# Fitting an antibody to a cold-shock protein

How does an antibody grip a surface that is both oily and charged? The target, a cold-shock protein from Alphaproteobacteria, displays aromatic side chains on its strands, with basic and acidic residues around them. A binder has to cover the rings without stranding a charge or crowding its own loops.

Target sequence: MALGTVKWFSTTKGYGFIRPDEGARDIFVHITALRRSGLAGLVEGERVEFELTQDSEGKASATSLRLLASAPQDKGAPDPSGD

Starting antibody Fv: VH: EVQLQQSGTVLARPGASVKMSCEASGYTFTDYFIHWVKQRPGQGLEWIGAIFPEYDLTSYIQKFKGKAKLTAVTSTTSVYMELSSLTNEDSAVYYCTLEFFGDGLAYWGQGTLVTVSA VL: EIVLTQSPVTLSVTPGDSVSLSCRASRDLRDDLHWFQQTSHESPRLLIKYASTLESGIPSRFSGSGSGTDFTLSINSVETEDFGMYFCQQSGGGDYTFGGGTKLEIK

Structure prediction before any mutation:
């Protein structure tokens, strides 16, 4: 599993790229890989965990994507849970 | 072995439409964008747009929205570009080009010359 | 739209000279800037990808540098086959753009 930051993604264009934490090259992400991961899209700057998949022609792309920071980034006031 | 073979020279009149082809071979056609680039005589390169064949996903630079239309036919591994409402400004060589993601636009067709004259 | 401005427009040199060509971007591209050569009667040829990576088969006299908004293509000891047009191209956004080009011509 690899970590990275969304460079950009367009649901209209159907693809985007992730800047990996390690490595020199941006990683392609196709909208179908998002759909298979239960995601509708990505937003620039989001932190993601993903699996690198390399095809027979040497292209590296992202699969099995998961957002990392969405819940901790929503810092509302502490919820006074009421039982 | 990656090859992009483009259709031949087109002579057209103002106001007509032209449709040119780019036949791709030597790679998995549905997995990569084919890009299109315009070059008027003695001038620079101008990116038109790109198509991703699996879903016919297209992107165009604003100048070419409504002027160019990209389509793909998977069974013949071919991409087509239609130019409409031709003017003499459309007289140019048009290239198709391919990028394996992360490898740059390394593969180019030989170009299709379009000449628009009254 | 990301604008790429190349300078100079024309550069006249003698074979054996070393030269640098400039490409300036209207926004930060990190290293998403590529260089092409186009000699007469041929399709463009990729020289440098991602600012500084030499494409396979390209002579080592070509090199690229820069990041962000300022990029340079360098040719060490120009050879007669190098005369022609040079274009930068960006892939930093969803739409690609090319610079206007620099003509390298024999003095």

All structures and binding changes here come from computer modelling, not measurement. Numbering is sequential along each chain, rather than following an antibody scheme. Binder residues carry the label VH or VL, and each candidate is compared with its parent, the best design so far.

## 1. VH Ser59Tyr

VH Ser59, in CDR-H2, hydrogen-bonds to target Lys13 and rests against it. Would VH Ser59Tyr be predicted to bind better or worse than the parent?

Result: Far worse, and the parent stays. The model finds no reliable pose, so the new contacts are unknown. Tyrosine keeps a hydroxyl but holds it much farther out, probably too far for a partner that serine already reaches.

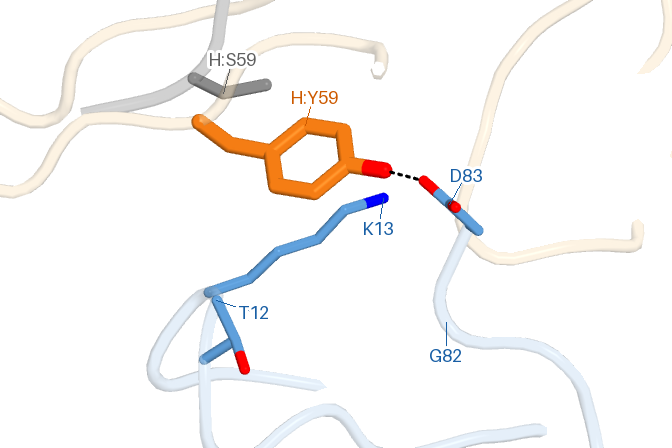
VH Ser59Tyr near target Thr12 and Lys13, with the old side chain gray, the new one orange and target residues blue. Here and below, any dashes link polar atoms that lie close in one sampled model; the discussion ignores those that don't recur across predictions.

## 2. VL Arg30Tyr

VL Arg30, in CDR-L1, lies close to the like charge of target Arg19. Statement: VL Arg30Tyr would impair recognition of the target. True?

Result: True, predicted recognition suffers, and the substitution is dropped. Removing a repulsion looks helpful, yet the candidate has no dependable pose. The contacts do not explain the loss.

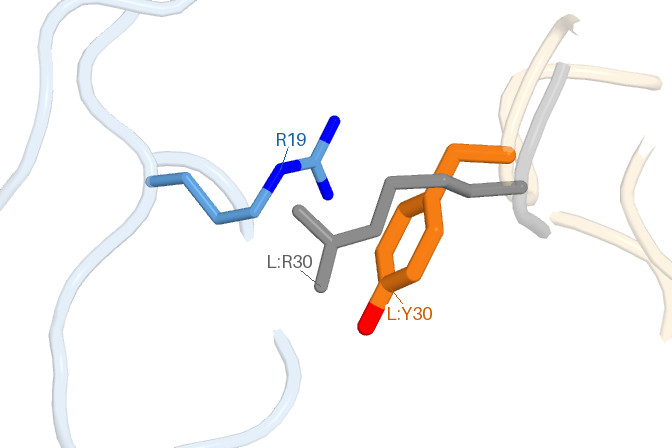
VL Arg30Tyr beside target Arg19.

## 3. VL Gly92Arg

VL Gly92, in CDR-L3, only grazes target Lys7 and Trp8. In deciding what to keep, should we expect VL Gly92Arg to bind worse than the parent?

Result: No, it is predicted to bind far better and becomes the parent. The arginine forms a salt bridge with target Glu44, although it also approaches target Arg19. Nearby pairings shift: VL Arg30 leaves target Arg19, while VL Asp32 loses both its bridge to target Lys7 and its unfavorable proximity to target Asp26. The gain probably combines the new bridge with this rearrangement of charges.

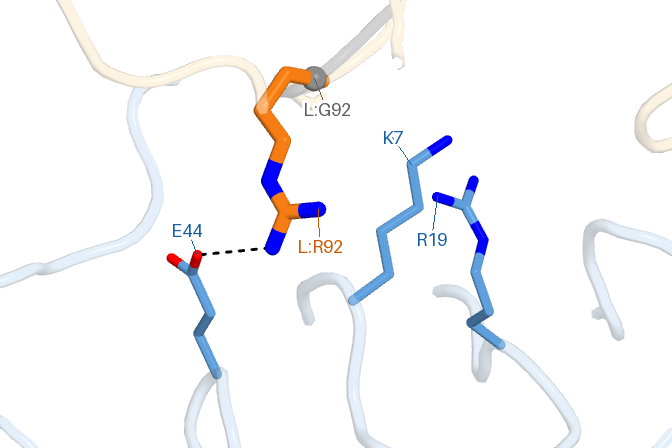
VL Gly92Arg with target Lys7, Arg19 and Glu44, the old binder laid onto the new pose.

## 4. VH Asp31Phe

VH Asp31, in CDR-H1, lies against target Lys59 and near the like charge of target Asp55. Would VH Asp31Phe be predicted to strengthen or weaken binding?

Result: It weakens predicted binding greatly and is discarded. The phenylalanine makes no lasting contact with the target. It seems to give up the contact with target Lys59 without finding a replacement, and relief from the neighboring acid does not compensate.

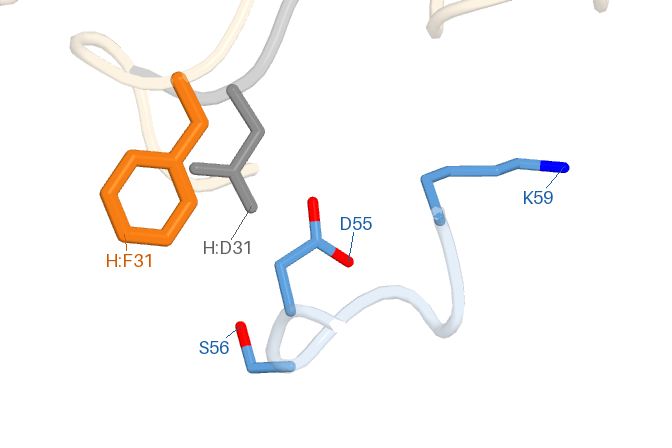
VH Asp31Phe near target Asp55, Ser56 and Lys59.

## 5. VH Phe33Met + VL Arg92Met

VH Phe33, in CDR-H1, sits against target Tyr15, Phe17 and Phe28. VL Arg92 bridges to target Glu44, close to target Arg19. Statement: VH Phe33Met + VL Arg92Met would impair recognition. True?

Result: True, recognition is predicted to decline, so neither is kept. VH Met33 reaches only target Tyr15, and VL Met92 touches target Glu44 without pairing charges. Hydrogen bonds appear from VH Tyr32 to target Arg25 and between the backbones of VH Phe101 and target Asp26, and VL Asp32 regains target Lys7. These apparently fail to offset the lost packing and salt bridge, though the blame cannot be divided between the substitutions.

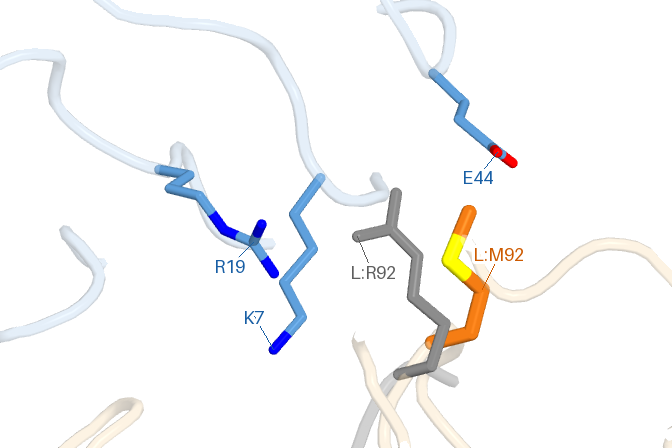
VL Arg92Met with target Lys7, Arg19 and Glu44.

## 6. VL Gly94Pro

VL Gly94, in CDR-L3, brushes target Trp8 and Ser81. Is VL Gly94Pro one to set aside for weaker expected binding?

Result: Its predicted binding is about the same, and the parent is unchanged. Proline settles against target Trp8 and Lys13, and VH Thr28 gains a hydrogen bond to target Glu57. The loop evidently accepts a rigid ring here, but the added contacts bring no clear benefit.

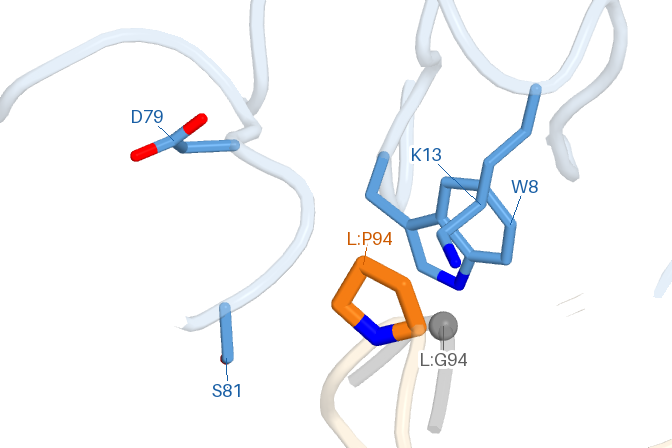
VL Gly94Pro near target Trp8, Lys13, Asp79 and Ser81.

## 7. VL Ser91Arg

VL Ser91, in CDR-L3, hydrogen-bonds through its backbone to target Lys7. Would VL Ser91Arg be predicted to bind better or worse?

Result: Far worse, and it is not retained. No convincing pose emerges. Arginine could in principle make the same backbone bond, so the likelier trouble is a long, positive side chain crowded beside a target lysine.

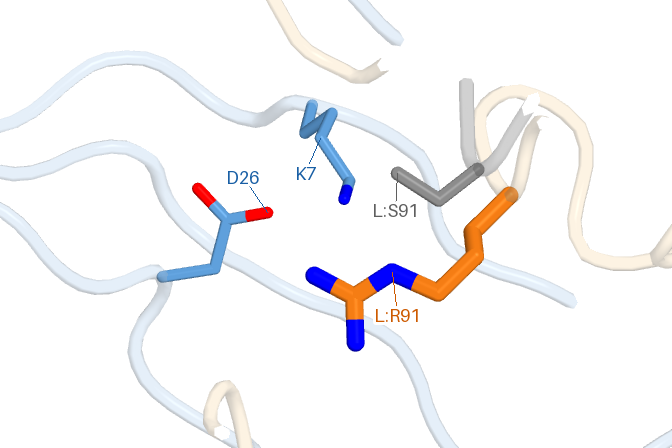
VL Ser91Arg near target Lys7 and Asp26.

## 8. VH Phe101His

VH Phe101, in CDR-H3, nestles against target Phe17, Phe28 and Lys59. Statement: VH Phe101His would impair recognition. True?

Result: True, the predicted impairment is large, and phenylalanine stays. Histidine holds on to target Phe28 alone. Target Lys59 trades its contact with VH Asp31 for packing with VH Phe100 and a salt bridge with VH Asp103, while VH Tyr32 hydrogen-bonds to target Asp55. A smaller, more polar ring probably covers the target's phenylalanines too poorly for these additions to compensate.

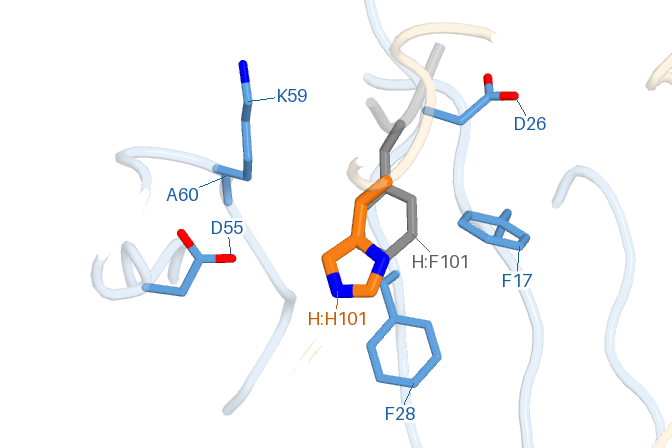
VH Phe101His among target Phe17, Asp26, Phe28 and Lys59.

## 9. VH Phe33Leu

VH Phe33 spans target Tyr15, Phe17 and Phe28. Before keeping VH Phe33Leu, should we expect it to bind worse than the parent?

Result: Yes, it is predicted to bind worse and is set aside. Leucine, like methionine earlier, touches only target Tyr15. VL Asp32 returns to target Lys7 but also nears target Asp26. Hydrophobicity alone seems insufficient at VH position 33, where a broad, flat ring reaches across the aromatic patch.

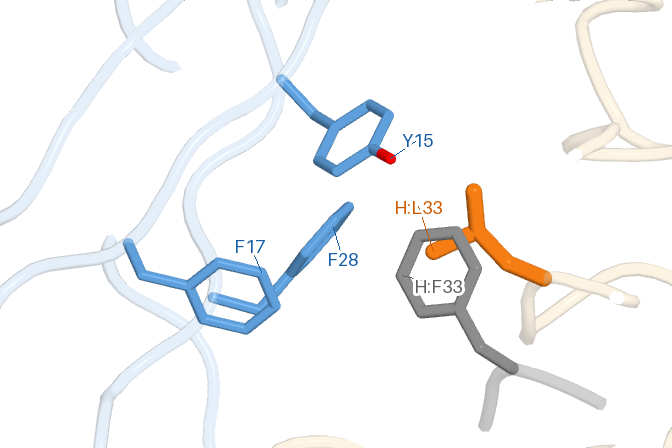
VH Phe33Leu facing target Tyr15, Phe17 and Phe28.

## 10. VH Phe101Asn + VL Asp32Glu

VH Phe101 contacts target Phe17, Phe28 and Lys59, while VL Asp32, in CDR-L1, now forms a salt bridge with target Arg19. Would VH Phe101Asn + VL Asp32Glu be predicted to bind better or worse?

Result: Far worse, and both are dropped. The model cannot place this candidate with confidence. A polar amide against aromatic rings is a plausible cause, given the histidine result, but the longer acid could contribute too.

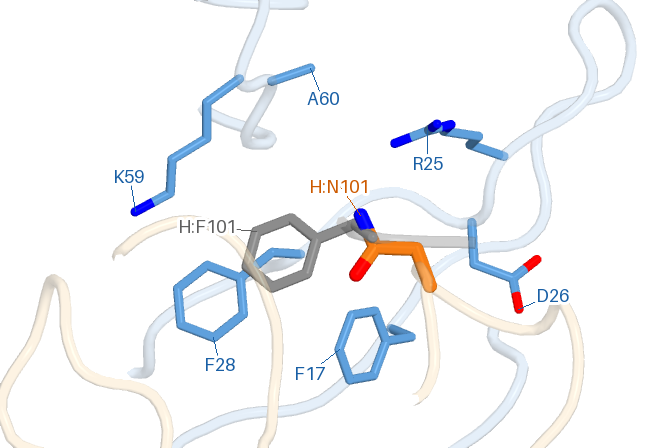
VH Phe101Asn near target Phe17, Arg25, Phe28 and Lys59.

## 11. VL Gly93Tyr

VL Gly93, in CDR-L3, makes only glancing contact with target Trp8 and Pro80. Statement: VL Gly93Tyr would impair recognition. True?

Result: True, modelled recognition falls sharply, so glycine remains. Tyrosine hydrogen-bonds to target Glu44 and VL Asp32 bridges to target Lys7, but VH Tyr55 loses its packing against target Phe28. That loss in the other chain suggests that the bulky ring shifts the binder on the aromatic patch. The loop may also need glycine's flexibility.

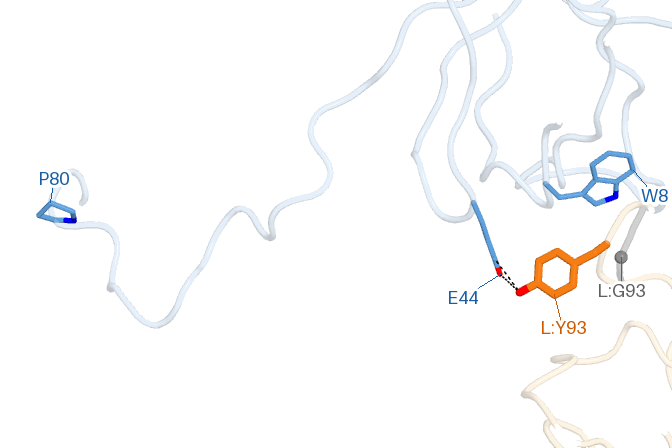
VL Gly93Tyr near target Trp8, Glu44 and Pro80.

## 12. VH Phe101Ala

The parent still has VH Phe101 against target Phe17, Phe28 and Lys59. As we sort the candidates, should we expect VH Phe101Ala to bind worse?

Result: Yes, predicted binding is worse, and the parent stands. Alanine loses the ring's packing and makes a backbone hydrogen bond to target Arg25. VH Thr28 bonds to target Glu57, and VL Asp32 bridges to target Lys7 while nearing target Asp26. The setback is milder than with histidine or the asparagine-containing pair, hinting that a polar group here costs more than an empty space.

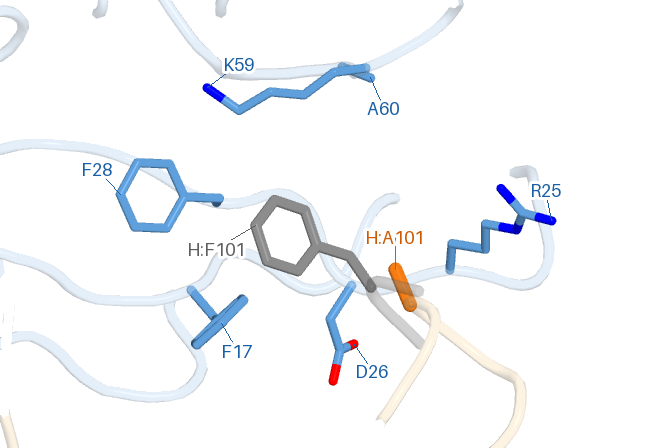
VH Phe101Ala near target Phe17, Arg25, Phe28 and Lys59.

## 13. VL Tyr50Trp

VL Tyr50, in CDR-L2, leans on target Arg25. Would VL Tyr50Trp be predicted to bind better or worse than the parent?

Result: Better, and it becomes the parent. Tryptophan keeps the contact with target Arg25, and VH Thr28 gains a hydrogen bond to target Glu57. That bond also appears in candidates that do not improve, so the likelier explanation is the larger, electron-rich ring, a good partner for arginine's flat, positive end.

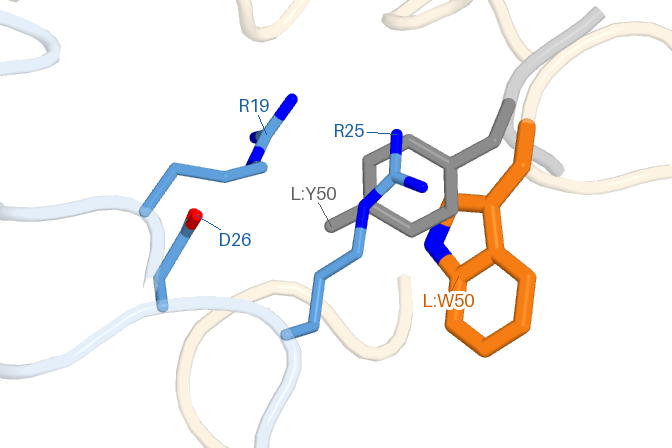
VL Tyr50Trp with target Arg19, Arg25 and Asp26.

## 14. VH Asp31Trp + VL Gly94Pro

VH Asp31 touches target Lys59 and sits near target Asp55, while VL Gly94 skims target Trp8. Statement: VH Asp31Trp + VL Gly94Pro would impair recognition. True?

Result: Not true; recognition is predicted to improve, and both carry forward. Tryptophan packs against target Phe28, Lys59 and Ala60 and hydrogen-bonds to the backbone of target Ala60. Proline again meets target Trp8 and Lys13. VH Thr28 moves from target Glu57 to Lys59, VH Tyr32 leaves target Lys59, and VH Leu57 leaves target His30.

Proline alone is neutral on an earlier parent, which points toward tryptophan without isolating its effect. Its longer reach and ring NH may explain why it finds a hold where phenylalanine does not.

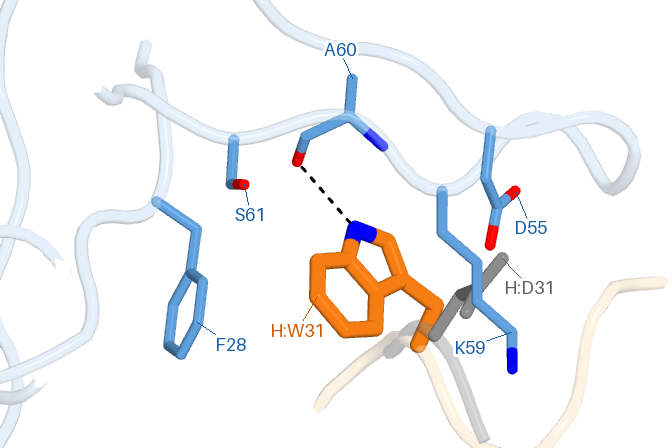
VH Asp31Trp among target Phe28, Asp55, Lys59 and Ala60.

## 15. VH Gly102Ser

VH Gly102, in CDR-H3, lightly touches target Arg25 and Asp26. In choosing whether to keep VH Gly102Ser, should we expect weaker binding?

Result: Yes, it is predicted to bind worse, and the parent is kept. Serine packs against target Asp26, while neighboring VH Phe101 loses its own contact with that residue. Even a small side chain may nudge this important ring out of position.

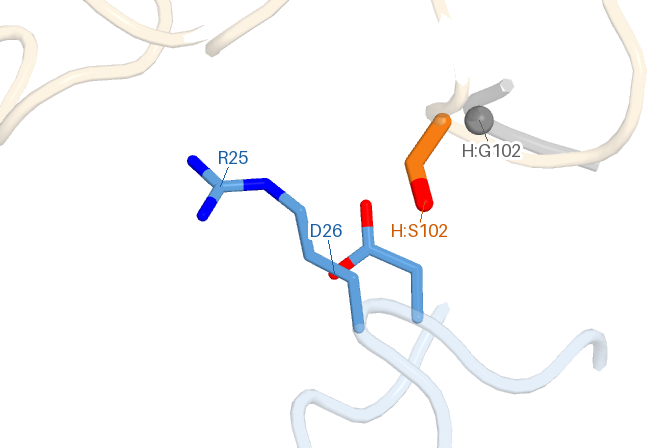
VH Gly102Ser beside target Arg25 and Asp26.

## What this target wants

The best design is candidate 14, which carries VH Asp31Trp + VL Tyr50Trp + VL Gly92Arg + VL Gly94Pro. It is predicted to bind far better than the start, with a confidently modelled interface.

Final sequence: VH: EVQLQQSGTVLARPGASVKMSCEASGYTFTWYFIHWVKQRPGQGLEWIGAIFPEYDLTSYIQKFKGKAKLTAVTSTTSVYMELSSLTNEDSAVYYCTLEFFGDGLAYWGQGTLVTVSA VL: EIVLTQSPVTLSVTPGDSVSLSCRASRDLRDDLHWFQQTSHESPRLLIKWASTLESGIPSRFSGSGSGTDFTLSINSVETEDFGMYFCQQSRGPDYTFGGGTKLEIK

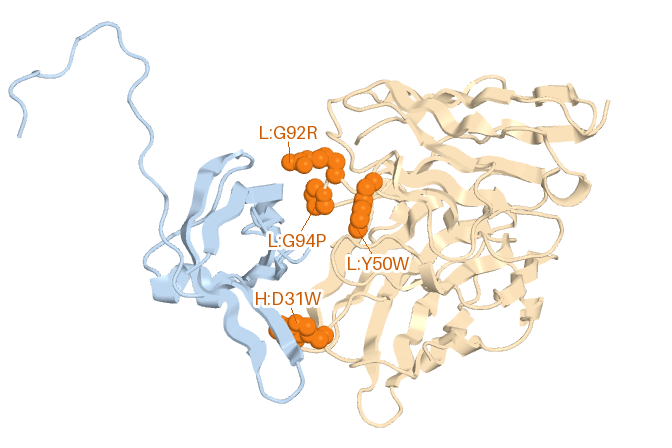
The final complex, with the target pale blue, the binder pale orange and side chains that differ from the start as orange spheres.

The predictions favor aromatic cover for target Tyr15, Phe17 and Phe28. Phenylalanine suits VH positions 33 and 101, supported by VH Phe52, Tyr55 and Leu57. Tryptophan suits VL position 50, against target Arg25. It also fits VH position 31, reaching target Phe28 and the Ala60 backbone, in company with the tolerated VL Pro94 on target Trp8.

Around this patch, the predictions favor complementary charges, above all VL Arg92 opposite target Glu44. The final model also pairs VL Arg27 with target Glu44, VL Asp31 and Asp32 with target Arg19 and Arg25, VL Asp95 with target Lys13, and VH Glu54 with target Lys59.

They disfavor smaller or polar replacements for the central phenylalanines, as well as phenylalanine at VH position 31 and tyrosine at VL position 30. VH Ser59, VH Gly102, VL Ser91 and VL Gly93 appear best left small, since a new contact is of little use if it unsettles the packing already in place.